# Substitutions in a nanobody directed at a Vibrio UPF0102 protein

The target is JCM19241_5880, a UPF0102 family protein from Vibrio ishigakensis. The site considered here comprises a helix, the loop that follows it and neighbouring strands. The binder is a nanobody, a single antibody variable domain. All structures and binding outcomes described here are computed rather than measured.

Target sequence: MRLLRSKLKLGHNFETKALEYLQGQGLKLIERNFRAKCGEIDLIMLDREEIIFIEVKYRSSEGYGSASEAVTPSKQAKLMKTAQVWLAKNNKSPHHSYFRFDVITVTGSEHQIEWIQNALTEG

Starting nanobody: QVQLVESGGGSVQAGGSLRLSCAASGSTSSIASMGWFRQAPGKEREGVAALRWDDGRTYYANSVKGRFTVSLDNAKNTVYLQMNSLKPEDTALYYCAAWVQRRGAGGTTITGGYWGQGTQVTVSA

Co-folded model of the target and the binder:
């Protein structure tokens, strides 16, 4: 029986929709659900020579307004630290690697997708 | 809305070739990208190749790079997947998918995927 896997698969459905969308945009999947003691990264993808660390957010249709897609300073620091761990583990130097951070938001029952590139830059 | 119809699947021996087609109809001017995905029995669906509609940029999974080529015929609104040097590991149900842009008062959003019914590819040793 796969009831537990069905619940986990449902939790992965929004991440998978984001992944499929990004693959449809020409990005190559490197790794999913990377975990370190300092944090987690939902998707790690490649766009030509650039490594893209991606946070996937789900928002129900009950949310009103353009609720902040912004990542809090605490979350930003955690993501940066986790990305540096991943780079080191894969024998890549932050000074010699081309990388960025993006956010994908999946909204409501129609799974509307917003892709916010360079989401952790000042701004 | 967008409707997708795949064709071109079949059975071949290892080392052979097949060409899949995905014909898009409906509101095709809204398409932002299209991609090919595959699902083997008991496995999750995985991305194989993709093409961006506006600039023609392509993507390929590592397992198929150098063997598969995605292309677009704008006149026919049809995306092709040329599959060469096929291996038994390529056996799967192949799906075409599209993502569309919708412009609204608050900006542009993406809706999708719109998926075809799938076409079976079977590669025997």
């Amino acid at each position: 029986m796969r009831l537990l896997r069905s619940k986990l698969k449902l939790g992965h459905n929004f991440e998978t929709k984001a992944l499929e969308y990004l693959q449809g945009q020409g990005l190559k999947l490197i790794e999913r659900n990377f975990r370190a003691k300092c944090g987690e990264i939902d998707l790690i993808m490649l766009d030509r020579e650039e490594i893209i660390f991606i946070e996937v957010k789900y928002r129900s249709s009950e949310g009103y307004g353009s609720a902040s897609e912004a990542v809090t300073p605490s979350k930003q620091a955690k993501l940066m630290k986790t990305a540096q761990v991943w780079l080191a583990k894969n024998n890549k130097s932050p000074h010699h690697s081309y990388f960025r951070f993006d956010v994908i938001t999946v909204t409501g029952s129609e799974h509307q997708i917003e892709w916010i590139q360079n989401a952790l830059t000042e701004g | 809305q967008v409707q997708l119809v795949e064709s071109g699947g079949g059975s071949v021996q290892a080392g052979g070739s097949l060409r899949l087609s995905c014909a898009a109809s409906g509101s095709t001017s809204s398409i932002a990208s299209m991609g090919w995905f595959r699902q083997a029995p008991g496995k999750e669906r995985e991305g194989v190749a993709a093409l961006r509609w506006d600039d023609g940029r392509t993507y390929y999974a590592n397992s198929v790079k150098g063997r598969f080529t995605v292309s677009l015929d704008n006149a026919k609104n049809t995306v092709y997947l040329q599959m060469n040097s096929l291996k038994p590991e390529d056996t799967a149900l192949y799906y075409c998918a599209a993502w569309v842009q919708r412009r609204g008062a608050g900006g542009t959003t993406i809706t999708g995927g719109y998926w075809g019914q799938g076409t079976q590819v079977t590669v025997s040793a």

Numbering runs sequentially along each chain, without an antibody scheme, and residues belong to the nanobody unless marked as the target's.

In the starting model, framework residues F37 and W115 rest against target E20, which forms a salt bridge with R45. S33 of CDR1 hydrogen-bonds to the end of the target helix, where A50 covers target G24. CDR2 extends over the following loop, while CDR3 reaches from the helix to the strand containing target I113. Each round is compared with the working design, the best one so far.

## Round 1: Y59K/I110K

Lysine replaces two bulky interface residues. Y59 in CDR2 hydrogen-bonds to target Q23 and lies across target G26, L27 and K28. I110 in CDR3 contacts target Y21 and I113, pairing with the latter's backbone.

The pair is predicted to be strongly deleterious, and the nanobody can no longer be placed reliably. Charged groups are probably costly where uncharged surfaces had met, although either substitution could be responsible.

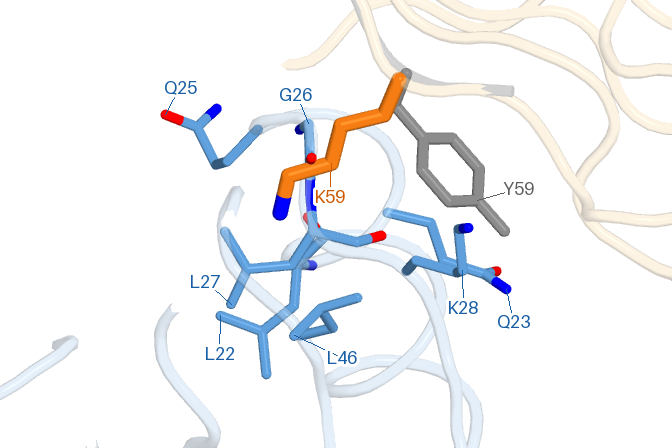
Y59K overlaid on the earlier pose near target Q23, G26 and K28, with the old side chain gray, the new one orange and target residues blue. Dashes in these pictures mark polar contacts in a single prediction; only those that persist from model to model count as bonds in the text.

## Round 2: L51Y/R57L

Both substitutions fall in CDR2. L51 only grazes target G24, whereas R57 forms a salt bridge with target D47 while sitting near the like charge of target R48.

The predicted effect is deleterious. Y51 remains marginal to the interface, and L57 rests on target G26 without the salt bridge. The cost could come from fitting a larger ring into the nanobody at position 51, but the contacts do not settle the cause.

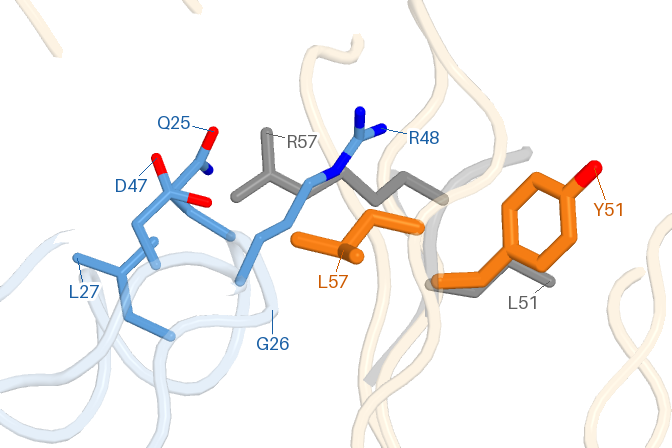
R57L and L51Y beside target Q25, G26, D47 and R48.

## Round 3: M34Q/W99F

M34 in CDR1, which has no consistent target contact, becomes glutamine. W99 in CDR3, which spans target E20, Y21 and G24, becomes phenylalanine.

This variant is predicted to be strongly deleterious and yields no dependable pose. The smaller ring may cover too little of the helix. Alternatively, a polar residue at position 34, usually part of an antibody domain's core, may disturb the fold.

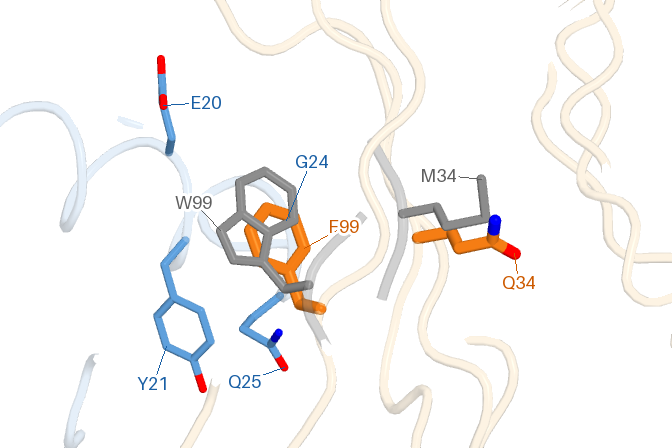
W99F and M34Q with target E20, Y21, G24 and Q25.

## Round 4: Y59W/T109S

Tryptophan replaces Y59, the hydrogen-bond partner of target Q23. Serine replaces T109, a CDR3 residue that brushes target Q112, I113 and E114.

Together they are predicted to be strongly deleterious, leaving the arrangement of the complex uncertain. Tryptophan is larger than tyrosine and lacks its hydroxyl, so it may fit the target loop poorly. A contribution from T109S cannot be excluded.

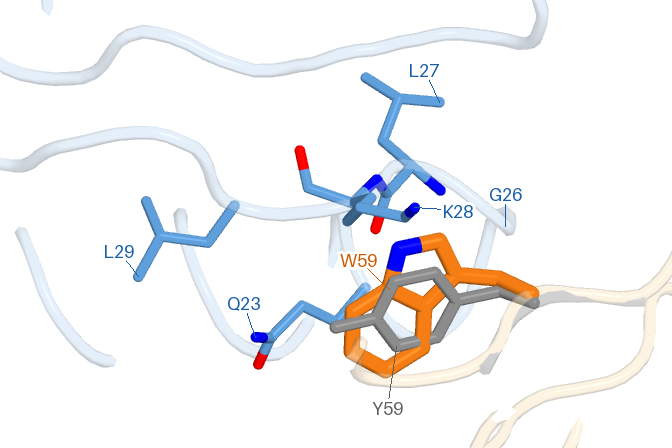
Y59W superimposed on the earlier pose, with target Q23, G26, L27 and K28.

## Round 5: R57N/Y59L

Two CDR2 side chains are shortened: R57, which pairs with target D47, and Y59, which reaches from target Q23 to K28.

The combination is predicted to be deleterious. N57 makes no lasting contact, and L59 still lies against target G26, L27 and K28 but loses target Q23. Leucine appears to supply only part of what tyrosine offers, though its effect is not separated from that of R57N.

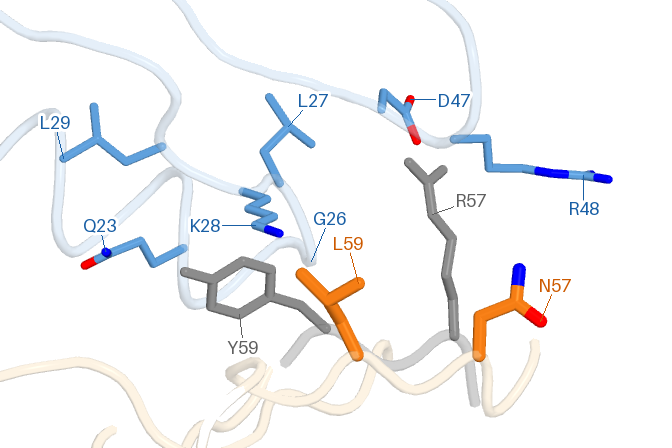
Y59L and R57N near target Q23, G26, K28 and D47.

## Round 6: S33E/R52H

S33, which hydrogen-bonds to target Q25 and the backbone of target G24, becomes glutamate. R52 in CDR2, which leans on target Q25, becomes histidine.

A strongly deleterious effect is predicted, with no well-defined complex. Serine's short side chain suits a close approach to the helix end. Glutamate probably crowds that space and cannot donate a hydrogen bond as the hydroxyl does, while histidine may add a penalty of its own.

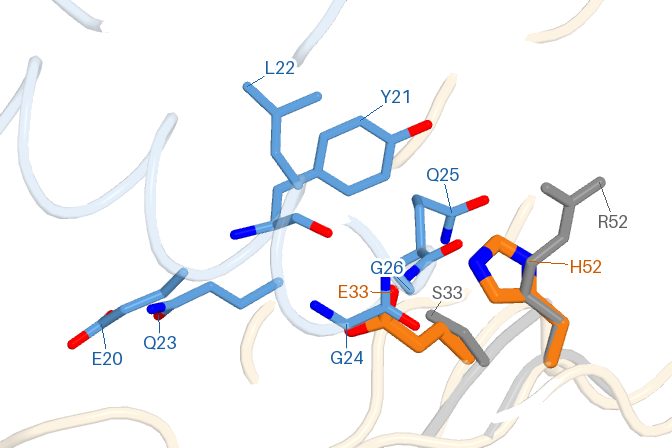
S33E and R52H overlaid on the earlier pose around target G24 and Q25.

## Round 7: R52K/Y59W

Lysine replaces R52 beside target Q25, preserving the charge, and tryptophan replaces Y59 over target Q23 and the adjoining loop.

The pair is predicted to be deleterious, and the pose is too uncertain for new contacts to be read. Both variants containing Y59W have now fared poorly, which suggests a mismatch without isolating it.

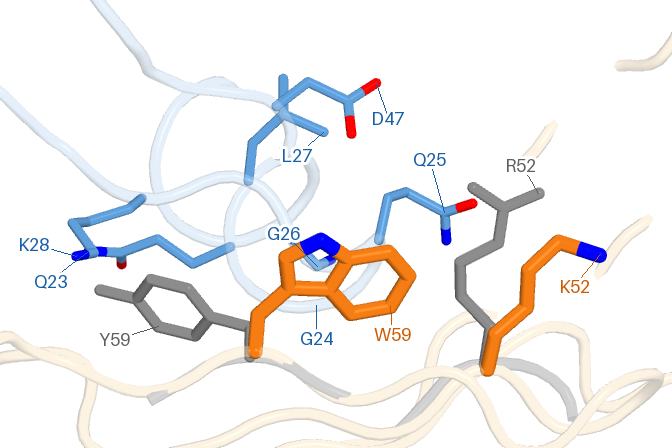
Y59W and R52K superimposed on the earlier pose near target Q23, Q25, G26 and K28.

## Round 8: R52N/T109R

R52, in contact with target Q25, is shortened to asparagine. T109, which only skims target Q112, I113 and E114, is lengthened to arginine.

These substitutions are predicted to be deleterious, so the starting nanobody remains the working design. Yet N52 hydrogen-bonds to target Q25, and R109 contacts target Q112 and forms a salt bridge with target E114. These contacts do not explain the loss. In general, a new polar interaction need not repay the cost of shedding water.

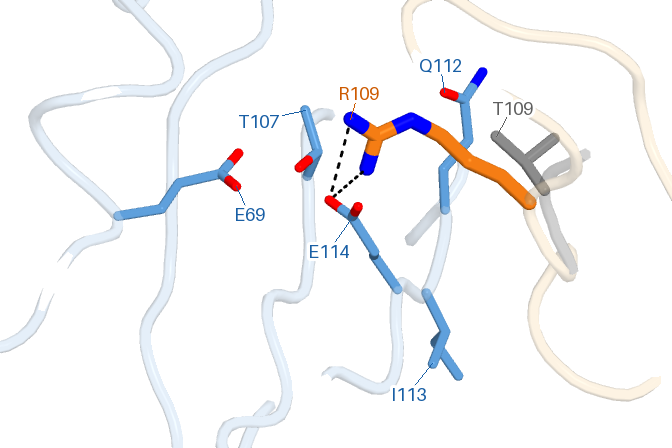
T109R beside target Q112, I113 and E114.

## Round 9: S30G/I110V

S30 in CDR1, with no regular target contact, becomes glycine. I110, which touches target Y21 and pairs with the backbone of target I113, is trimmed by one carbon to valine.

The change is predicted to be strongly beneficial, and both substitutions enter the working design. V110 only lightly touches target Q112 and I113. Its neighbour T111 takes over the contact with target Y21 and the backbone hydrogen bond to target I113, while R57 settles against target G26. CDR3 thus appears to shift by one residue along the target strand, perhaps into a more comfortable fit. Glycine's flexibility at position 30 may also contribute.

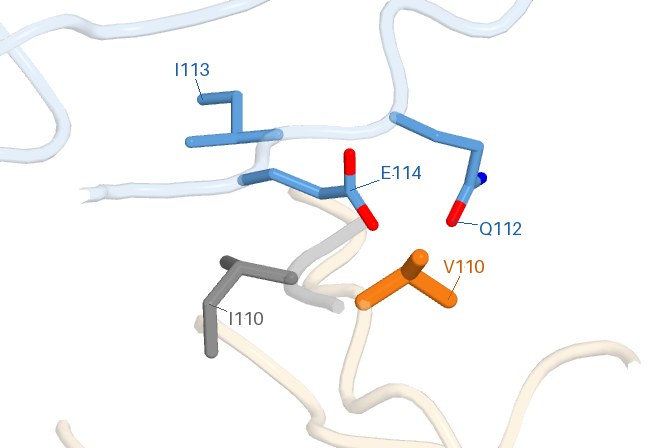
I110V with target Q112, I113 and E114, the old binder overlaid on the new pose.

## Round 10: T111A/G112N

T111, now against target Y21 and paired with target I113, becomes alanine. The next CDR3 residue, G112, has no persistent contact and becomes asparagine.

The predicted effect is beneficial, and both are carried forward. A111 retains threonine's contacts, and N112 rests against and hydrogen-bonds to target Q112. Elsewhere in CDR3, Q101 gains a hydrogen bond to target Y21, and T108 gains one to target E114. A small residue at 111 may let the loop sit closer while asparagine adds a polar attachment, but their shares are unknown.

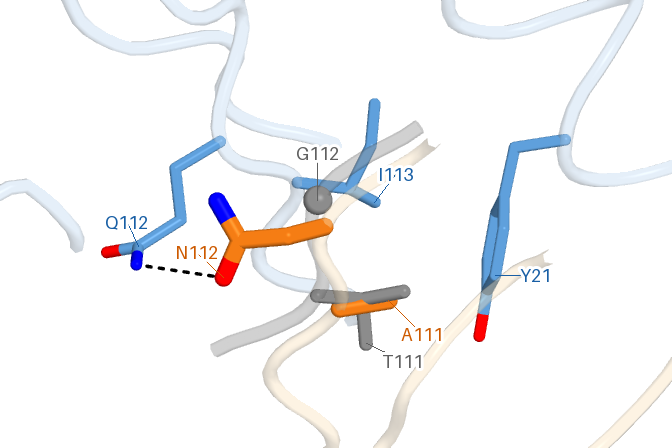
T111A and G112N with target Y21, Q112 and I113.

## Round 11: D55V/R57I

Two charged CDR2 residues become hydrophobic. D55 scarcely reaches target R48. R57 contacts target G26 and R48, hydrogen-bonds to the former's backbone and forms a salt bridge with target D47.

The pair is predicted to be roughly neutral, and the working design is unchanged. V55 has no stable contact, and I57 merely brushes target R48. Y59 loses target Q23, which F37 now touches. The interactions of R57 seem dispensable here, possibly because repulsion from target R48 offsets attraction to target D47.

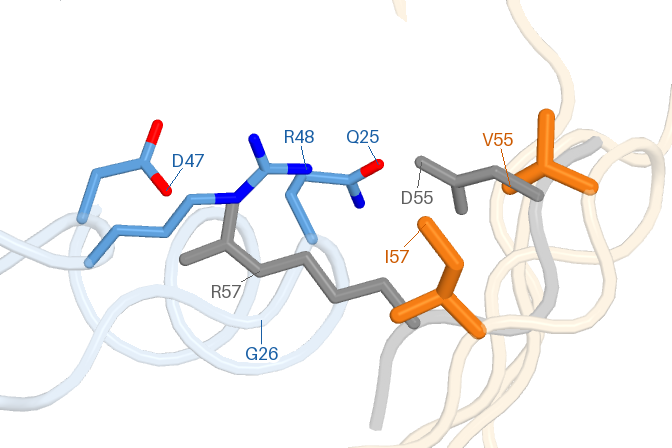
R57I and D55V near target G26, D47 and R48.

## Round 12: S33R/A111I

Two small residues are enlarged: S33, hydrogen-bonded to target G24 and Q25, and A111, which meets target Y21 and the backbone of target I113.

The prediction is strongly deleterious, and no trustworthy pose emerges. Both positions lie close to the target's main chain, so crowding at either is plausible.

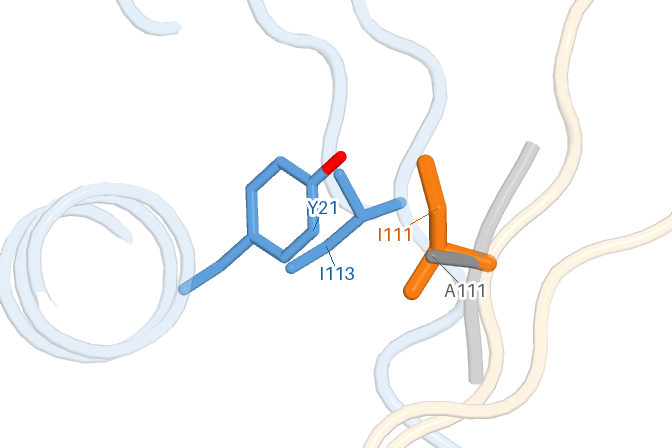
A111I beside target Y21 and I113.

## Round 13: A111K/N112F

Lysine replaces A111 next to target Y21 and I113, and phenylalanine replaces N112, the hydrogen-bond partner of target Q112.

This combination is predicted to be strongly deleterious. K111 keeps alanine's contacts and adds a hydrogen bond to target Y21, while F112 touches target E110 and Q112 without hydrogen bonding. Farther away, N62 gains a hydrogen bond to target K28, but framework residue E44 loses its packing against target H12, as does R57 against target G26 and R48. The added bulk may tilt the whole nanobody.

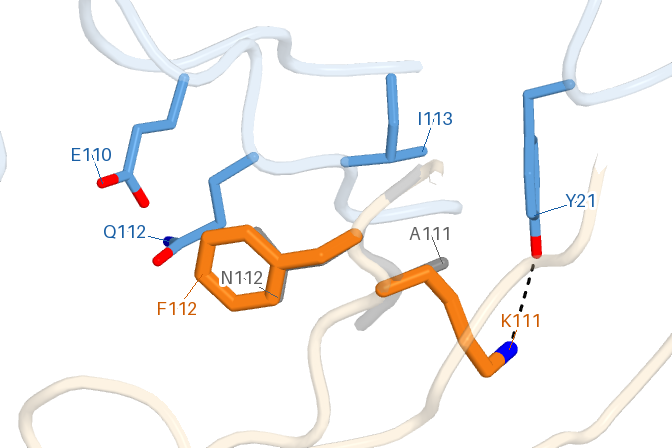
A111K and N112F with target Y21, E110, Q112 and I113.

## Round 14: Y59F/A111L

Y59, which hydrogen-bonds to target Q23 and contacts target G26 and K28, loses its hydroxyl. A111, against target Y21 and I113, grows to leucine.

A strongly deleterious outcome is predicted. F59 lies on target Q25 and G26, having left target Q23 and K28. L111 preserves the local contacts, but R57 parts from target G26 and E44 no longer packs against target H12. Either the missing hydroxyl or the larger residue at 111 could displace the interface.

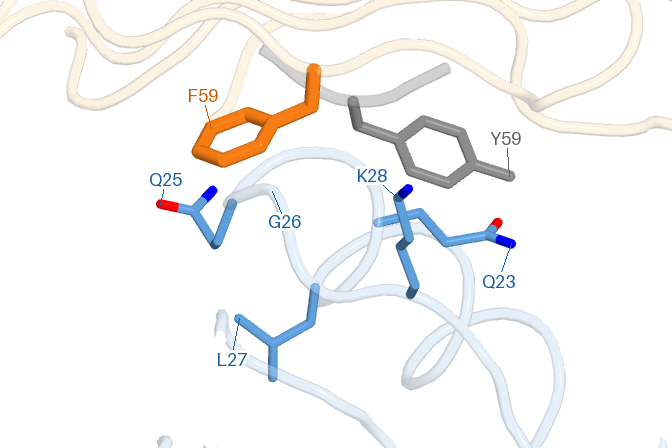
Y59F near target Q23, Q25, G26 and K28.

## Round 15: R57Y/T108V

Tyrosine replaces R57, which engages target G26, D47 and R48. Valine replaces the similarly shaped T108, which contacts target E114 and I116 and hydrogen-bonds to the former.

The substitutions are predicted to be about neutral and are not retained. Y57 lies against target G26 and R48, and V108 against target E114 and I116. The salt bridge and hydrogen bonds disappear, suggesting that packing suffices at these positions, unless opposing effects cancel.

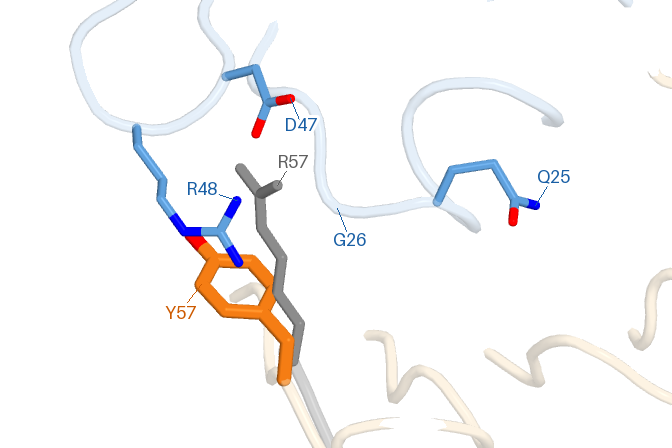
R57Y beside target G26, D47 and R48.

## The resulting design: S30G/I110V/T111A/G112N

The best design is that of round 10, which includes the substitutions of round 9. Relative to the start, the set is predicted to be strongly beneficial, and the interface is modelled with confidence.

Final nanobody: QVQLVESGGGSVQAGGSLRLSCAASGSTSGIASMGWFRQAPGKEREGVAALRWDDGRTYYANSVKGRFTVSLDNAKNTVYLQMNSLKPEDTALYYCAAWVQRRGAGGTTVANGYWGQGTQVTVSA

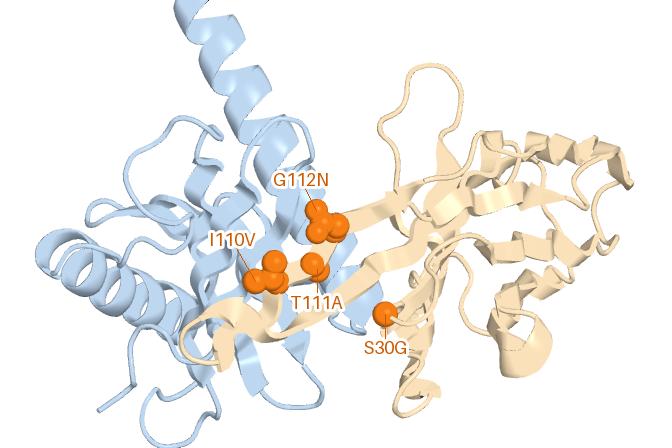
The final complex, with the target pale blue, the nanobody pale orange and side chains that differ from the start as orange spheres.

## What the predictions favour

Because substitutions were made in pairs, preferences at single positions remain inferences. On the target helix, the predictions favour a broad aromatic residue, W99, across target E20, Y21 and G24, with F37, R45 and W115 gathered around target E20. At the helix end and loop, they favour a small hydrogen-bond donor at 33, arginine at 52 and tyrosine at 59. Every variant that replaces one of these three is predicted to be deleterious.

Along the target strand, the favoured CDR3 pairs backbone to backbone, T109 with target W115 and A111 with target I113. It carries a compact valine at 110, a small residue at 111 and a polar amide at 112 facing target Q112. Positions 57 and 108 appear more tolerant and can accept uncharged packing residues.

The features to avoid are long, charged side chains at 33, bulk at 111 and lysine in place of the packing residues at 59 and 110. On this surface, the predictions favour a close fit to both helix and strand over an extra salt bridge or hydrogen bond at any one position.